Designing a nanobody against a molybdopterin synthase subunit

The target is the molybdopterin synthase sulfur carrier subunit from Myxococcales: MTSTTDAPTTDPRDTASGGREVQVLYFAALREQVGRAEEQLTLPAGEVRVAELVRLLEAKHPQLRLDAVRVALNEEFADASAPVAPGDVVALIPPVSGG

The starting nanobody, numbered sequentially along its chain, is: EVQLLESGGGLVQPGGSLRLSCAASGRTDDIFRMGWFRQAPGKGREFVATIGIHVGKTYYGDSVKGRFTISRDNSKNTAYLQMNSLRAEDTAVYYCAAELPYSLSGYRPEEYDYWGQGTQVTVSS

The predicted pose of the binder on its target:
């Protein structure tokens, strides 16, 4: 059981527009490339996986290069096939040499 | 580029409570976890607790589970360690540490990038 109540908008009842949003976090160089530390992203209908989420973000931000980026879902690393659910917190973590 | 400042240490009787604070400053936007380790005389650093900054998942060392609670206030870039039911064996220097998002395990000291100077906690009659 988690003991912290200070999580971002992970409660489905707090999401707007029918509850299909995730919070995207940009770290290090990605933050500079996008120009913001975070954003809300509306998921398309149906099942969405990490691979599809990455493609959506690349389409939304054409300057991003996410091919070497690791993804964490709710503070755990996830692979390309992992499902993404509304309310998830999705961290985009660039390679370690970014500093 | 991240600085960590601990406070709240001191002398307390067995069974008592203390609350430690760790305020982060500088380039805090890339901090992924904050945690607490402790070091008693003649021992290595022992994992105490860690919390993820964005979701707030928490993990505790076996020796403190059920007695200590880690929490955070992101508006202040601060992590807290509430220590209840303190025992003599909890006597140690407590170090705050911050991890950038290159490892997500968070229970090994080698995985933390920034460290505070430590605050003494002494549990004695």
């Amino acid at each position: 059981m988690t003991s912290t109540t200070d999580a971002p908008t992970t409660d489905p009842r707090d999401t707007a527009s029918g509850g299909r949003e995730v919070q995207v976090l940009y770290f290090a160089a990605l933050r500079e490339q996008v120009g913001r530390a975070e954003e809300q992203l509306t998921l398309p209908a149906g099942e969405v996986r990490v691979a599809e989420l990455v493609r959506l973000l690349e389409a939304k931000h054409p300057q991003l290069r996410l091919d070497a980026v690791r993804v964490a879902l709710n503070e755990e690393f996830a692979d390309a096939s992992a499902p993404v659910a509304p309310g998830d917190v999705v961290a985009l973590i660039p390679p370690v040499s970014g500093g | 580029e991240v600085q960590l400042l601990e406070s709240g240490g001191g002398l307390v009787q067995p069974g008592g409570s203390l609350r430690l604070s760790c305020a982060a400053s500088g380039r805090t936007d890339d901090i992924f976890r904050m945690g607490w380790f402790r070091q008693a005389p003649g021992k290595g650093r022992e994992f105490v607790a860690t919390i993820g900054i964005h979701v707030g998942k928490t993990y505790y060392g076996d020796s403190v589970k059920g007695r200590f609670t880690i929490s955070r206030d992101n508006s202040k870039n601060t992590a807290y360690l509430q220590m209840n039911s303190l025992r003599a064996e909890d006597t140690a220097v407590y170090y705050c540490a911050a991890e950038l998002p290159y490892s997500l395990s968070g229970y090994r000291p080698e995985e933390y990038d920034y460290w505070g100077q430590g605050t003494q906690v002494t549990v004695s009659s």

Every structure and change in binding described here is computed, not measured.

Q: Do His54Tyr and Leu104Tyr bring a predicted gain, a loss or no change?

A: A loss, so the starting design remains the current lead. In the binder's CDR2, Tyr54 keeps histidine's contacts with target Leu25 and Phe27 and its backbone hydrogen bond to Glu75. In CDR3, Tyr104 only grazes target Phe77, which leucine rests against. That weakened contact may be the cost, but the mutations are not separated.

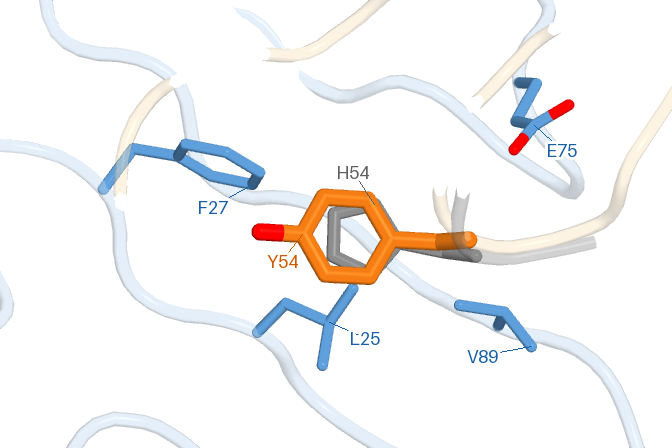
His54Tyr near target Leu25, Phe27 and Glu75, with the old side chain gray, the new one orange and target residues blue. The close-ups each come from a single predicted structure, whose polar contacts are dashed; the text counts only contacts that most of the models share.

Q: Is a design with Asp30Ile and Pro101Gly predicted to bind better or worse than the current lead?

A: Worse, and it has no reliable placement on the target. In the lead, Asp30 of CDR1 touches target Phe27, hydrogen-bonds to the Ala28 backbone and forms a salt bridge with Arg31, while Pro101 of CDR3 lies against Phe27 and Ile93. Isoleucine cannot make those polar bonds, and glycine gives up proline's nonpolar ring and stiffness. Either could matter.

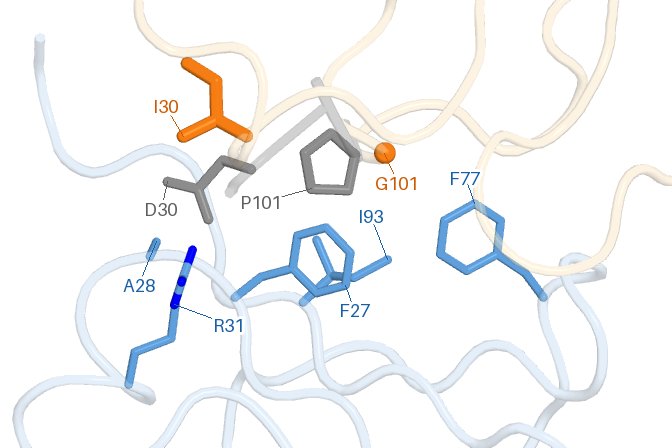
Pro101Gly and Asp30Ile beside target Phe27, Ala28, Arg31 and Ile93.

Q: Would Gly52Asn tighten or loosen the modelled grip on the target?

A: Tighten it, and this becomes the current lead. Glycine in CDR2 hardly reaches target Glu75, whereas asparagine's amide donates a hydrogen bond to it. The binder also shifts, so that its Arg33 forms a salt bridge with Glu75 and its Tyr59 touches and hydrogen-bonds to the same residue. It gives up Asp30's contact with target Phe27, His54's backbone bond to Glu75 and Val55's contact with Asn74. Surrounding the acidic side chain with donors appears to outweigh those losses.

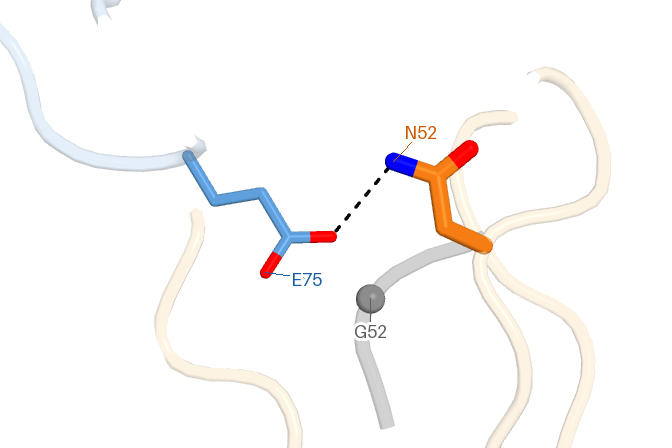
Gly52Asn next to target Glu75.

Q: Gain, loss or no change in predicted binding from Asn52Lys?

A: A large loss. Asparagine's hydrogen bond to target Glu75 gives way to an uncertain binding arrangement. A positive charge might seem ideal beside glutamate, but lysine is probably too long for a spot already flanked by the binder's Arg33.

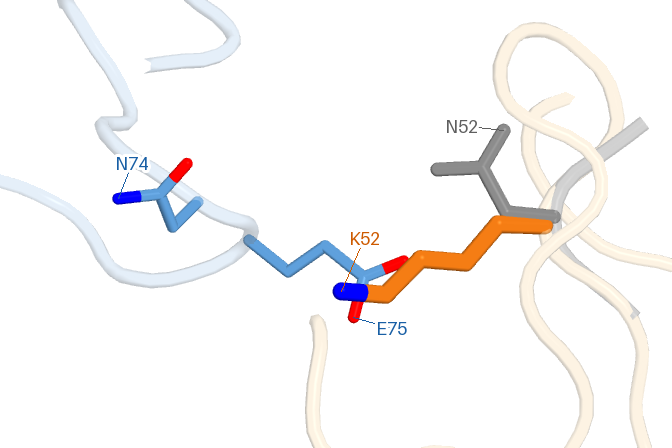
Asn52Lys, overlaid on the earlier design's pose, near target Asn74 and Glu75.

Q: Should the His54Phe design bind better or worse than the current lead in the prediction?

A: Far worse. Histidine sits against target Leu25 and Phe27, and with phenylalanine the model finds no convincing complex. Those oily neighbours ought to welcome phenylalanine, so the contacts do not explain the result. Histidine's smaller size or its polarity may matter.

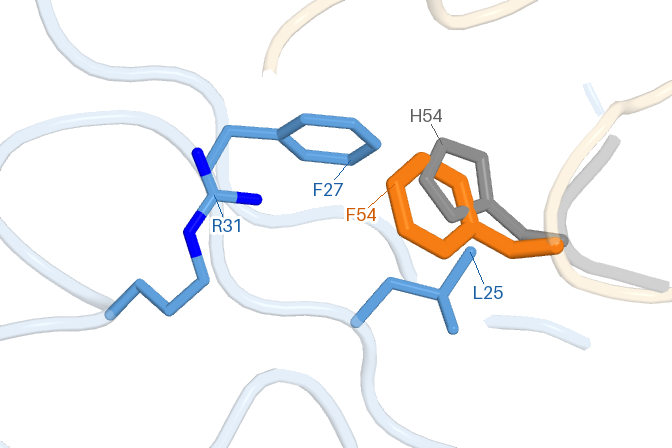
His54Phe with target Leu25, Phe27 and Arg31.

Q: Are Lys57Tyr and Tyr102Met expected to tighten or loosen the grip?

A: Loosen it greatly, leaving the binder's position unresolved. Since the shift, Lys57 of CDR2 only skims target Glu75, while Tyr102 of CDR3 rests on Ile93 and Val96. Losing a broad ring on that nonpolar patch could hurt, as could removing a positive charge near the glutamate.

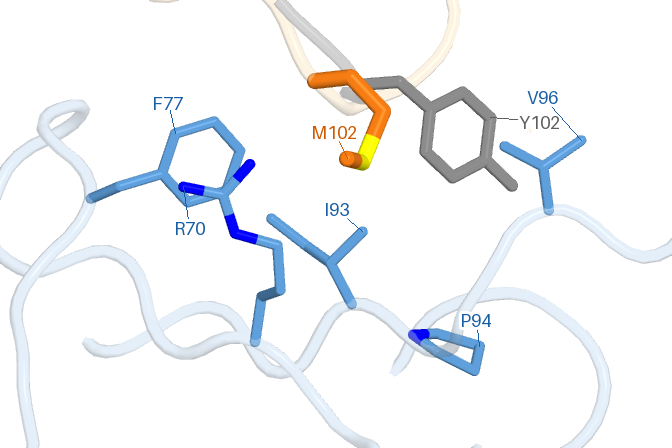
Tyr102Met, overlaid on the earlier design's pose, near target Ile93, Pro94 and Val96.

Q: Does Asp30Tyr give a computed gain, a loss or no change?

A: A large loss, with no dependable docking. Binder Asp30 touches target Ala28, hydrogen-bonds to its backbone and pairs with Arg31. Tyrosine is bulky and uncharged, so this lone mutation suggests that the site needs a short acidic side chain.

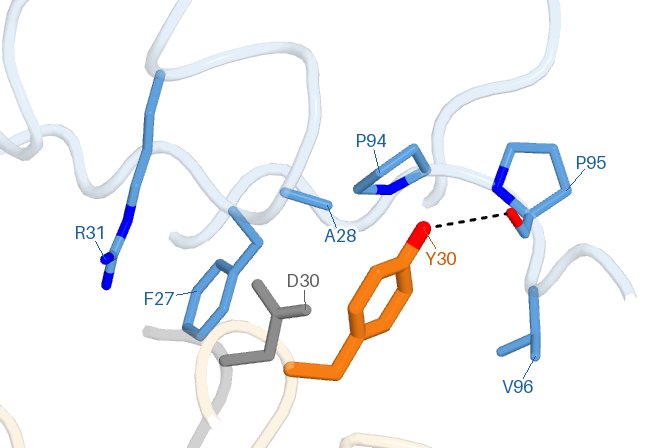
Asp30Tyr near target Phe27, Ala28 and Arg31.

Q: With Arg33Ala and Tyr102Phe, is predicted binding better or worse than the current lead's?

A: Much worse, and the modelled complex is doubtful. Alanine in CDR1 removes the salt bridge to target Glu75. Phenylalanine retains the ring that meets target Ile93 and Val96, dropping only a hydroxyl. The arginine looks like the bigger sacrifice, though this design cannot establish that.

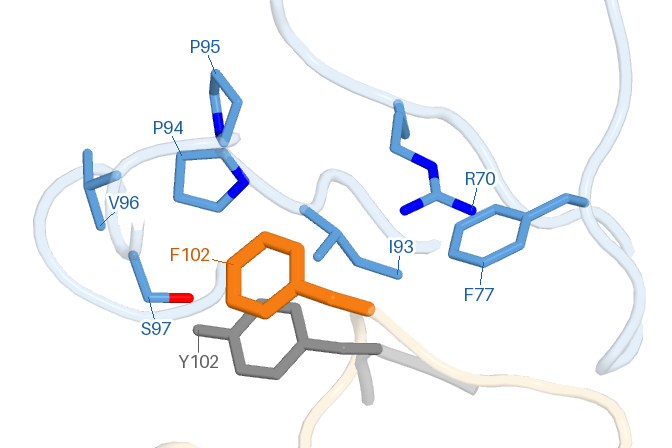
Tyr102Phe beside target Ile93, Pro94 and Val96.

Q: Would Asp30Asn with Phe32Ile tighten or loosen the predicted hold?

A: Loosen it sharply, and no clear binding mode emerges. Asparagine could still hydrogen-bond to the target's Ala28 backbone, but it lacks the charge to pair with Arg31. Isoleucine replaces a CDR1 ring that lies against target Phe27 and Glu75. Both are plausible causes.

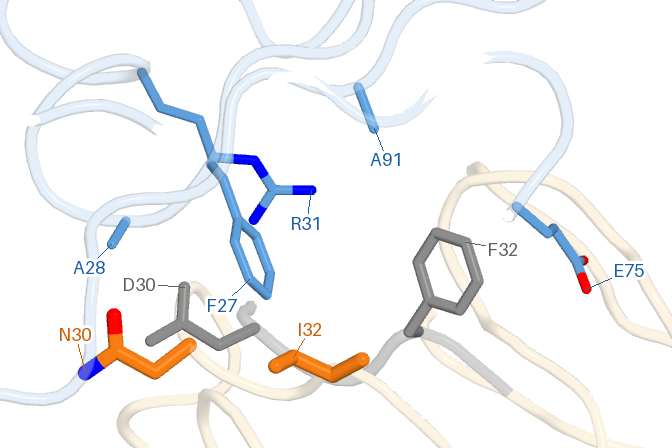
Asp30Asn and Phe32Ile among target Phe27, Ala28, Arg31 and Glu75.

Q: Is Leu104Arg a modelled gain, a loss or no change?

A: A large loss. Binder Leu104 nestles against target Glu75 and Phe77, while the arginine design cannot be placed with any certainty. Despite the nearby acid, this spot seems to favor nonpolar contact over a long, charged side chain.

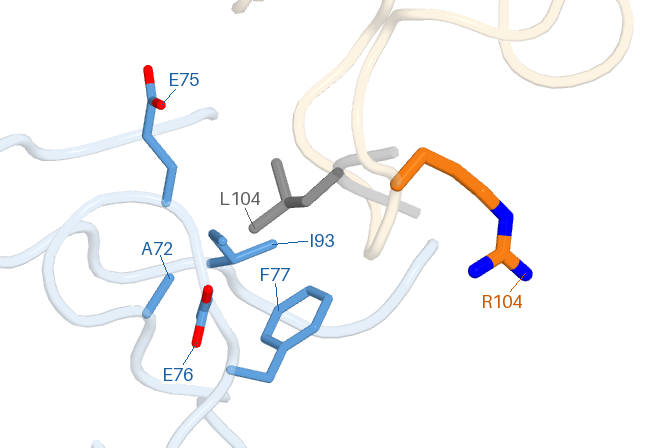
Leu104Arg, overlaid on the earlier design's pose, near target Ala72, Glu75 and Phe77.

Q: Is the design carrying Arg33Phe and His54Arg expected to bind better or worse than the current lead?

A: Far worse, with an unsettled fit. Phenylalanine cannot preserve Arg33's salt bridge to target Glu75, and arginine brings a charge to where His54 meets the nonpolar target residues Leu25 and Phe27. Each looks like a chemical mismatch, and their shares are unknown.

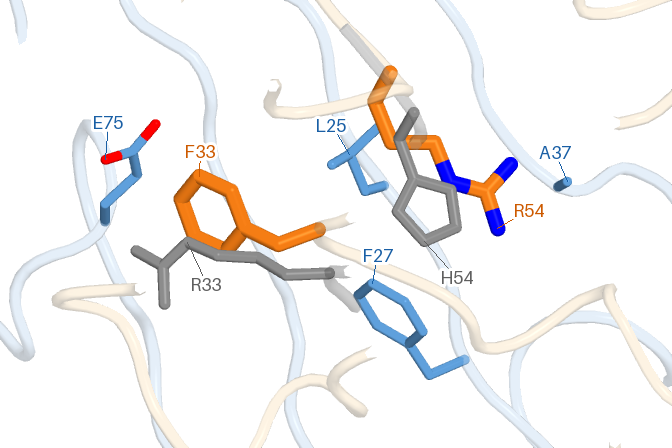
His54Arg and Arg33Phe with target Leu25, Phe27 and Glu75.

Q: Do Arg27His and Leu104Asn tighten or loosen the computed grip?

A: They loosen it greatly, and the model loses a trustworthy pose. The binder's Arg27, in CDR1, has no lasting target contact, whereas Leu104 leans on target Glu75 and Phe77. Polar asparagine is a poor substitute against that ring and is the likelier cause, though Arg27 could help shape its loop.

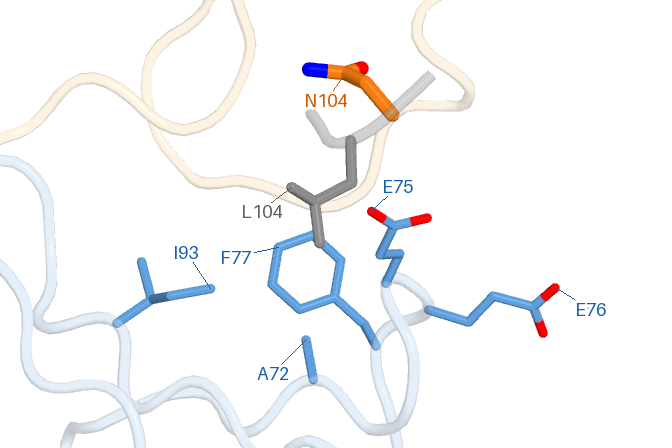
Leu104Asn, overlaid on the earlier design's pose, near target Ala72, Glu75 and Phe77.

Q: Gain, loss or no change from Leu104Met and Gly106Tyr, as predicted?

A: A gain, and both mutations pass into the current lead. Methionine keeps leucine's contacts with target Glu75 and Phe77 and also reaches Ala72 and Glu76, while binder Asn52 settles against Glu75. A flexible, unbranched, nonpolar chain may follow this surface more closely. Position 106 of CDR3 makes no consistent target contact with either residue, but an indirect contribution from tyrosine remains possible.

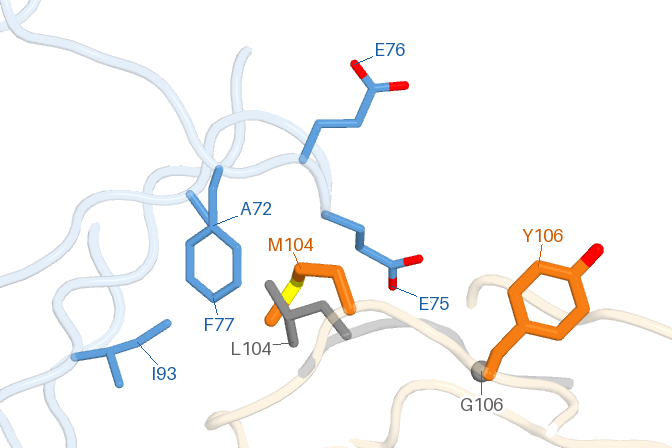
Leu104Met and Gly106Tyr, shown with target Ala72, Glu75, Glu76 and Phe77.

Q: Would the Asn52Thr design bind better or worse than the current lead, according to the model?

A: Far worse. Like asparagine, threonine touches target Glu75 and hydrogen-bonds to it, so the contacts do not account for the drop. Its shorter, branched shape may offer the bond at a poorer distance or angle.

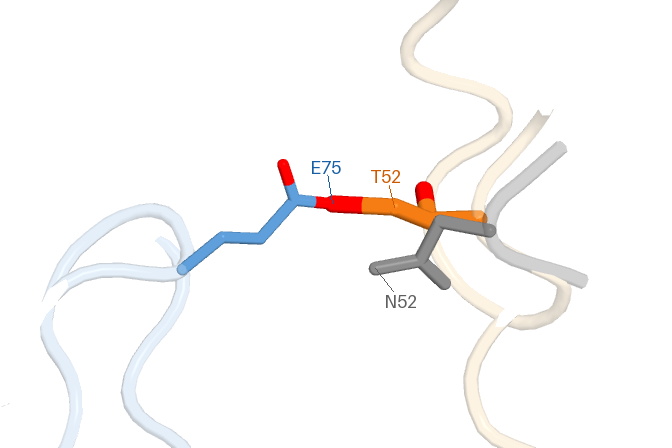
Asn52Thr next to target Glu75.

Q: Is Ser103His predicted to tighten or loosen the grip?

A: Neither, likely, and the current lead stands. Serine and histidine at this CDR3 position both just brush target Phe77, so the added ring seems to find little to hold.

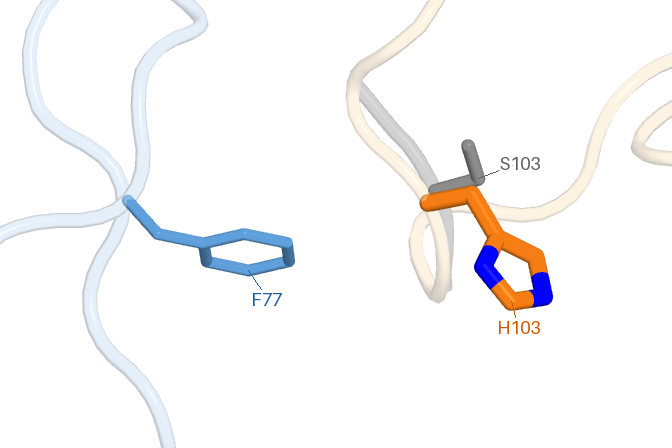
Ser103His near target Phe77.

Q: Do His54Phe and Val55Ile produce a predicted gain, a loss or no change?

A: A large loss, with no credible placement. In the lead's CDR2, His54 meets target Leu25 and Phe27, and Val55 meets Val89. Phenylalanine alone was very costly in an earlier design and may suffice to explain this, so little is learned about the slightly larger isoleucine.

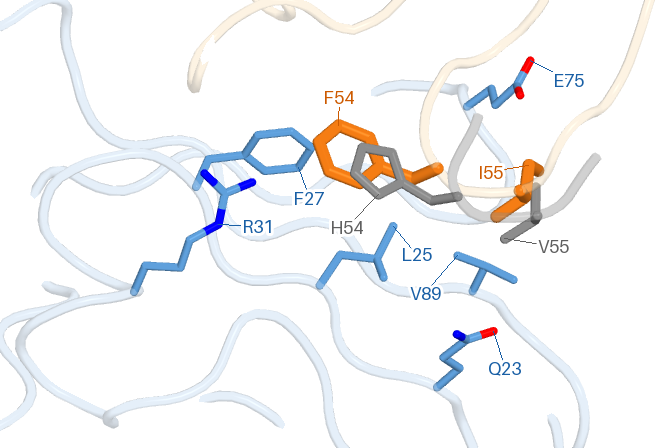
His54Phe and Val55Ile beside target Leu25, Phe27 and Val89.

Q: Is modelled binding with Ser103His and Pro109Ala better or worse than the current lead's?

A: About the same, so neither is kept. Histidine again only grazes target Phe77, as serine does. Neither proline nor alanine at CDR3 position 109 engages the target steadily, which suggests that proline's stiffness is dispensable here.

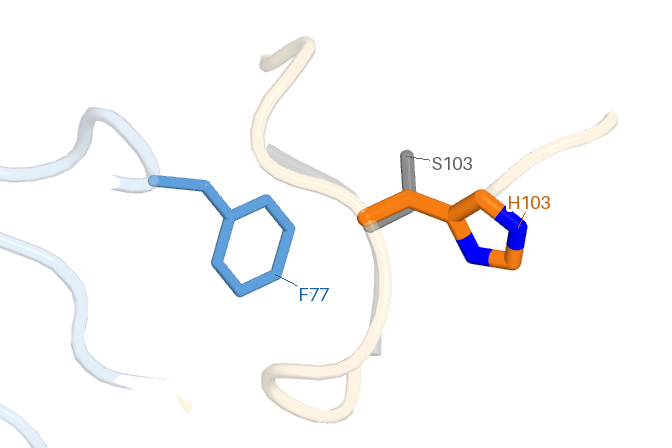
Ser103His with target Phe77.

Q: Would Glu99Gln with Ser103His tighten or loosen the predicted grip?

A: Tighten it, and this becomes the current lead. His103 stays at the fringe of target Phe77, and CDR3 position 99 has no persistent target contact before or after. Since Ser103His alone changes little, the gain points to Glu99Gln, at least alongside histidine. The contacts do not show why. Removing a negative charge might ease repulsion from the acidic patch around target Glu75.

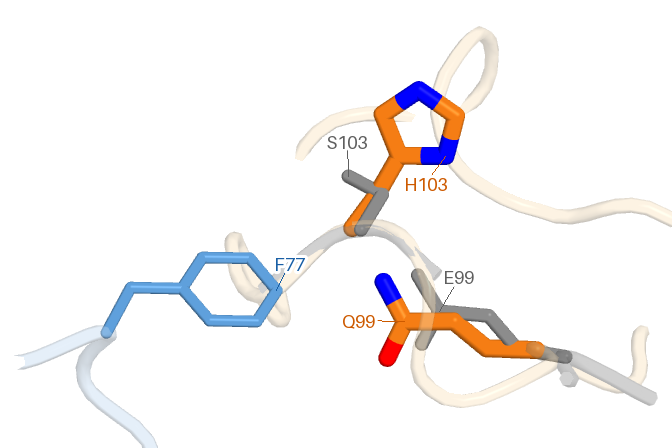
Ser103His and Glu99Gln, shown with target Phe77.

That design is the best overall. It carries Gly52Asn, Glu99Gln, Ser103His, Leu104Met and Gly106Tyr, has a confidently modelled interface, and is predicted to bind far better than the starting nanobody.

Its sequence is: EVQLLESGGGLVQPGGSLRLSCAASGRTDDIFRMGWFRQAPGKGREFVATINIHVGKTYYGDSVKGRFTISRDNSKNTAYLQMNSLRAEDTAVYYCAAQLPYHMSYYRPEEYDYWGQGTQVTVSS

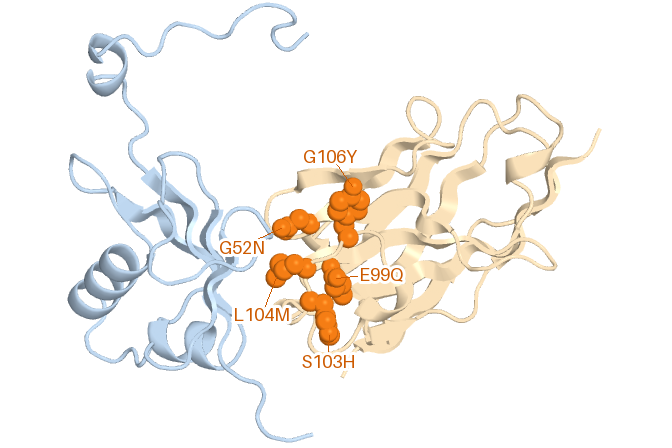
The whole final complex, with the target pale blue, the binder pale orange and side chains that differ from the start as orange spheres.

Q: What do the predictions favor in a binder for this target?

A: They favor well-placed donors around target Glu75: a salt bridge from binder Arg33 and hydrogen bonds from Asn52 and Tyr59. At the target's Ala28 and Arg31, they favor a short acid, binder Asp30, with Asp29 also touching the arginine.

The remaining contacts are mostly close packing. Binder Phe32, His54 and Pro101 gather around target Phe27, with His54 also meeting Leu25. Binder Val55 covers target Val89, Pro101 and Tyr102 share Ile93, and Tyr102 extends to Val96. Position 104 appears to suit a flexible nonpolar chain such as methionine, spanning target Ala72, Glu75 and Phe77. Neutral glutamine is preferred to glutamate at binder position 99, while 103 and 109 tolerate the changes tried.

The predictions argue against tyrosine at binder position 30, lysine or threonine at 52, phenylalanine at 54 and arginine at 104. Replacing Phe32, Arg33, Pro101 or Tyr102, or putting tyrosine or asparagine at 104, also looks risky, though that evidence comes only from paired mutations. A complementary charge or a greasier side chain is not enough here, and the modelled interface seems to demand the proper size and shape as well.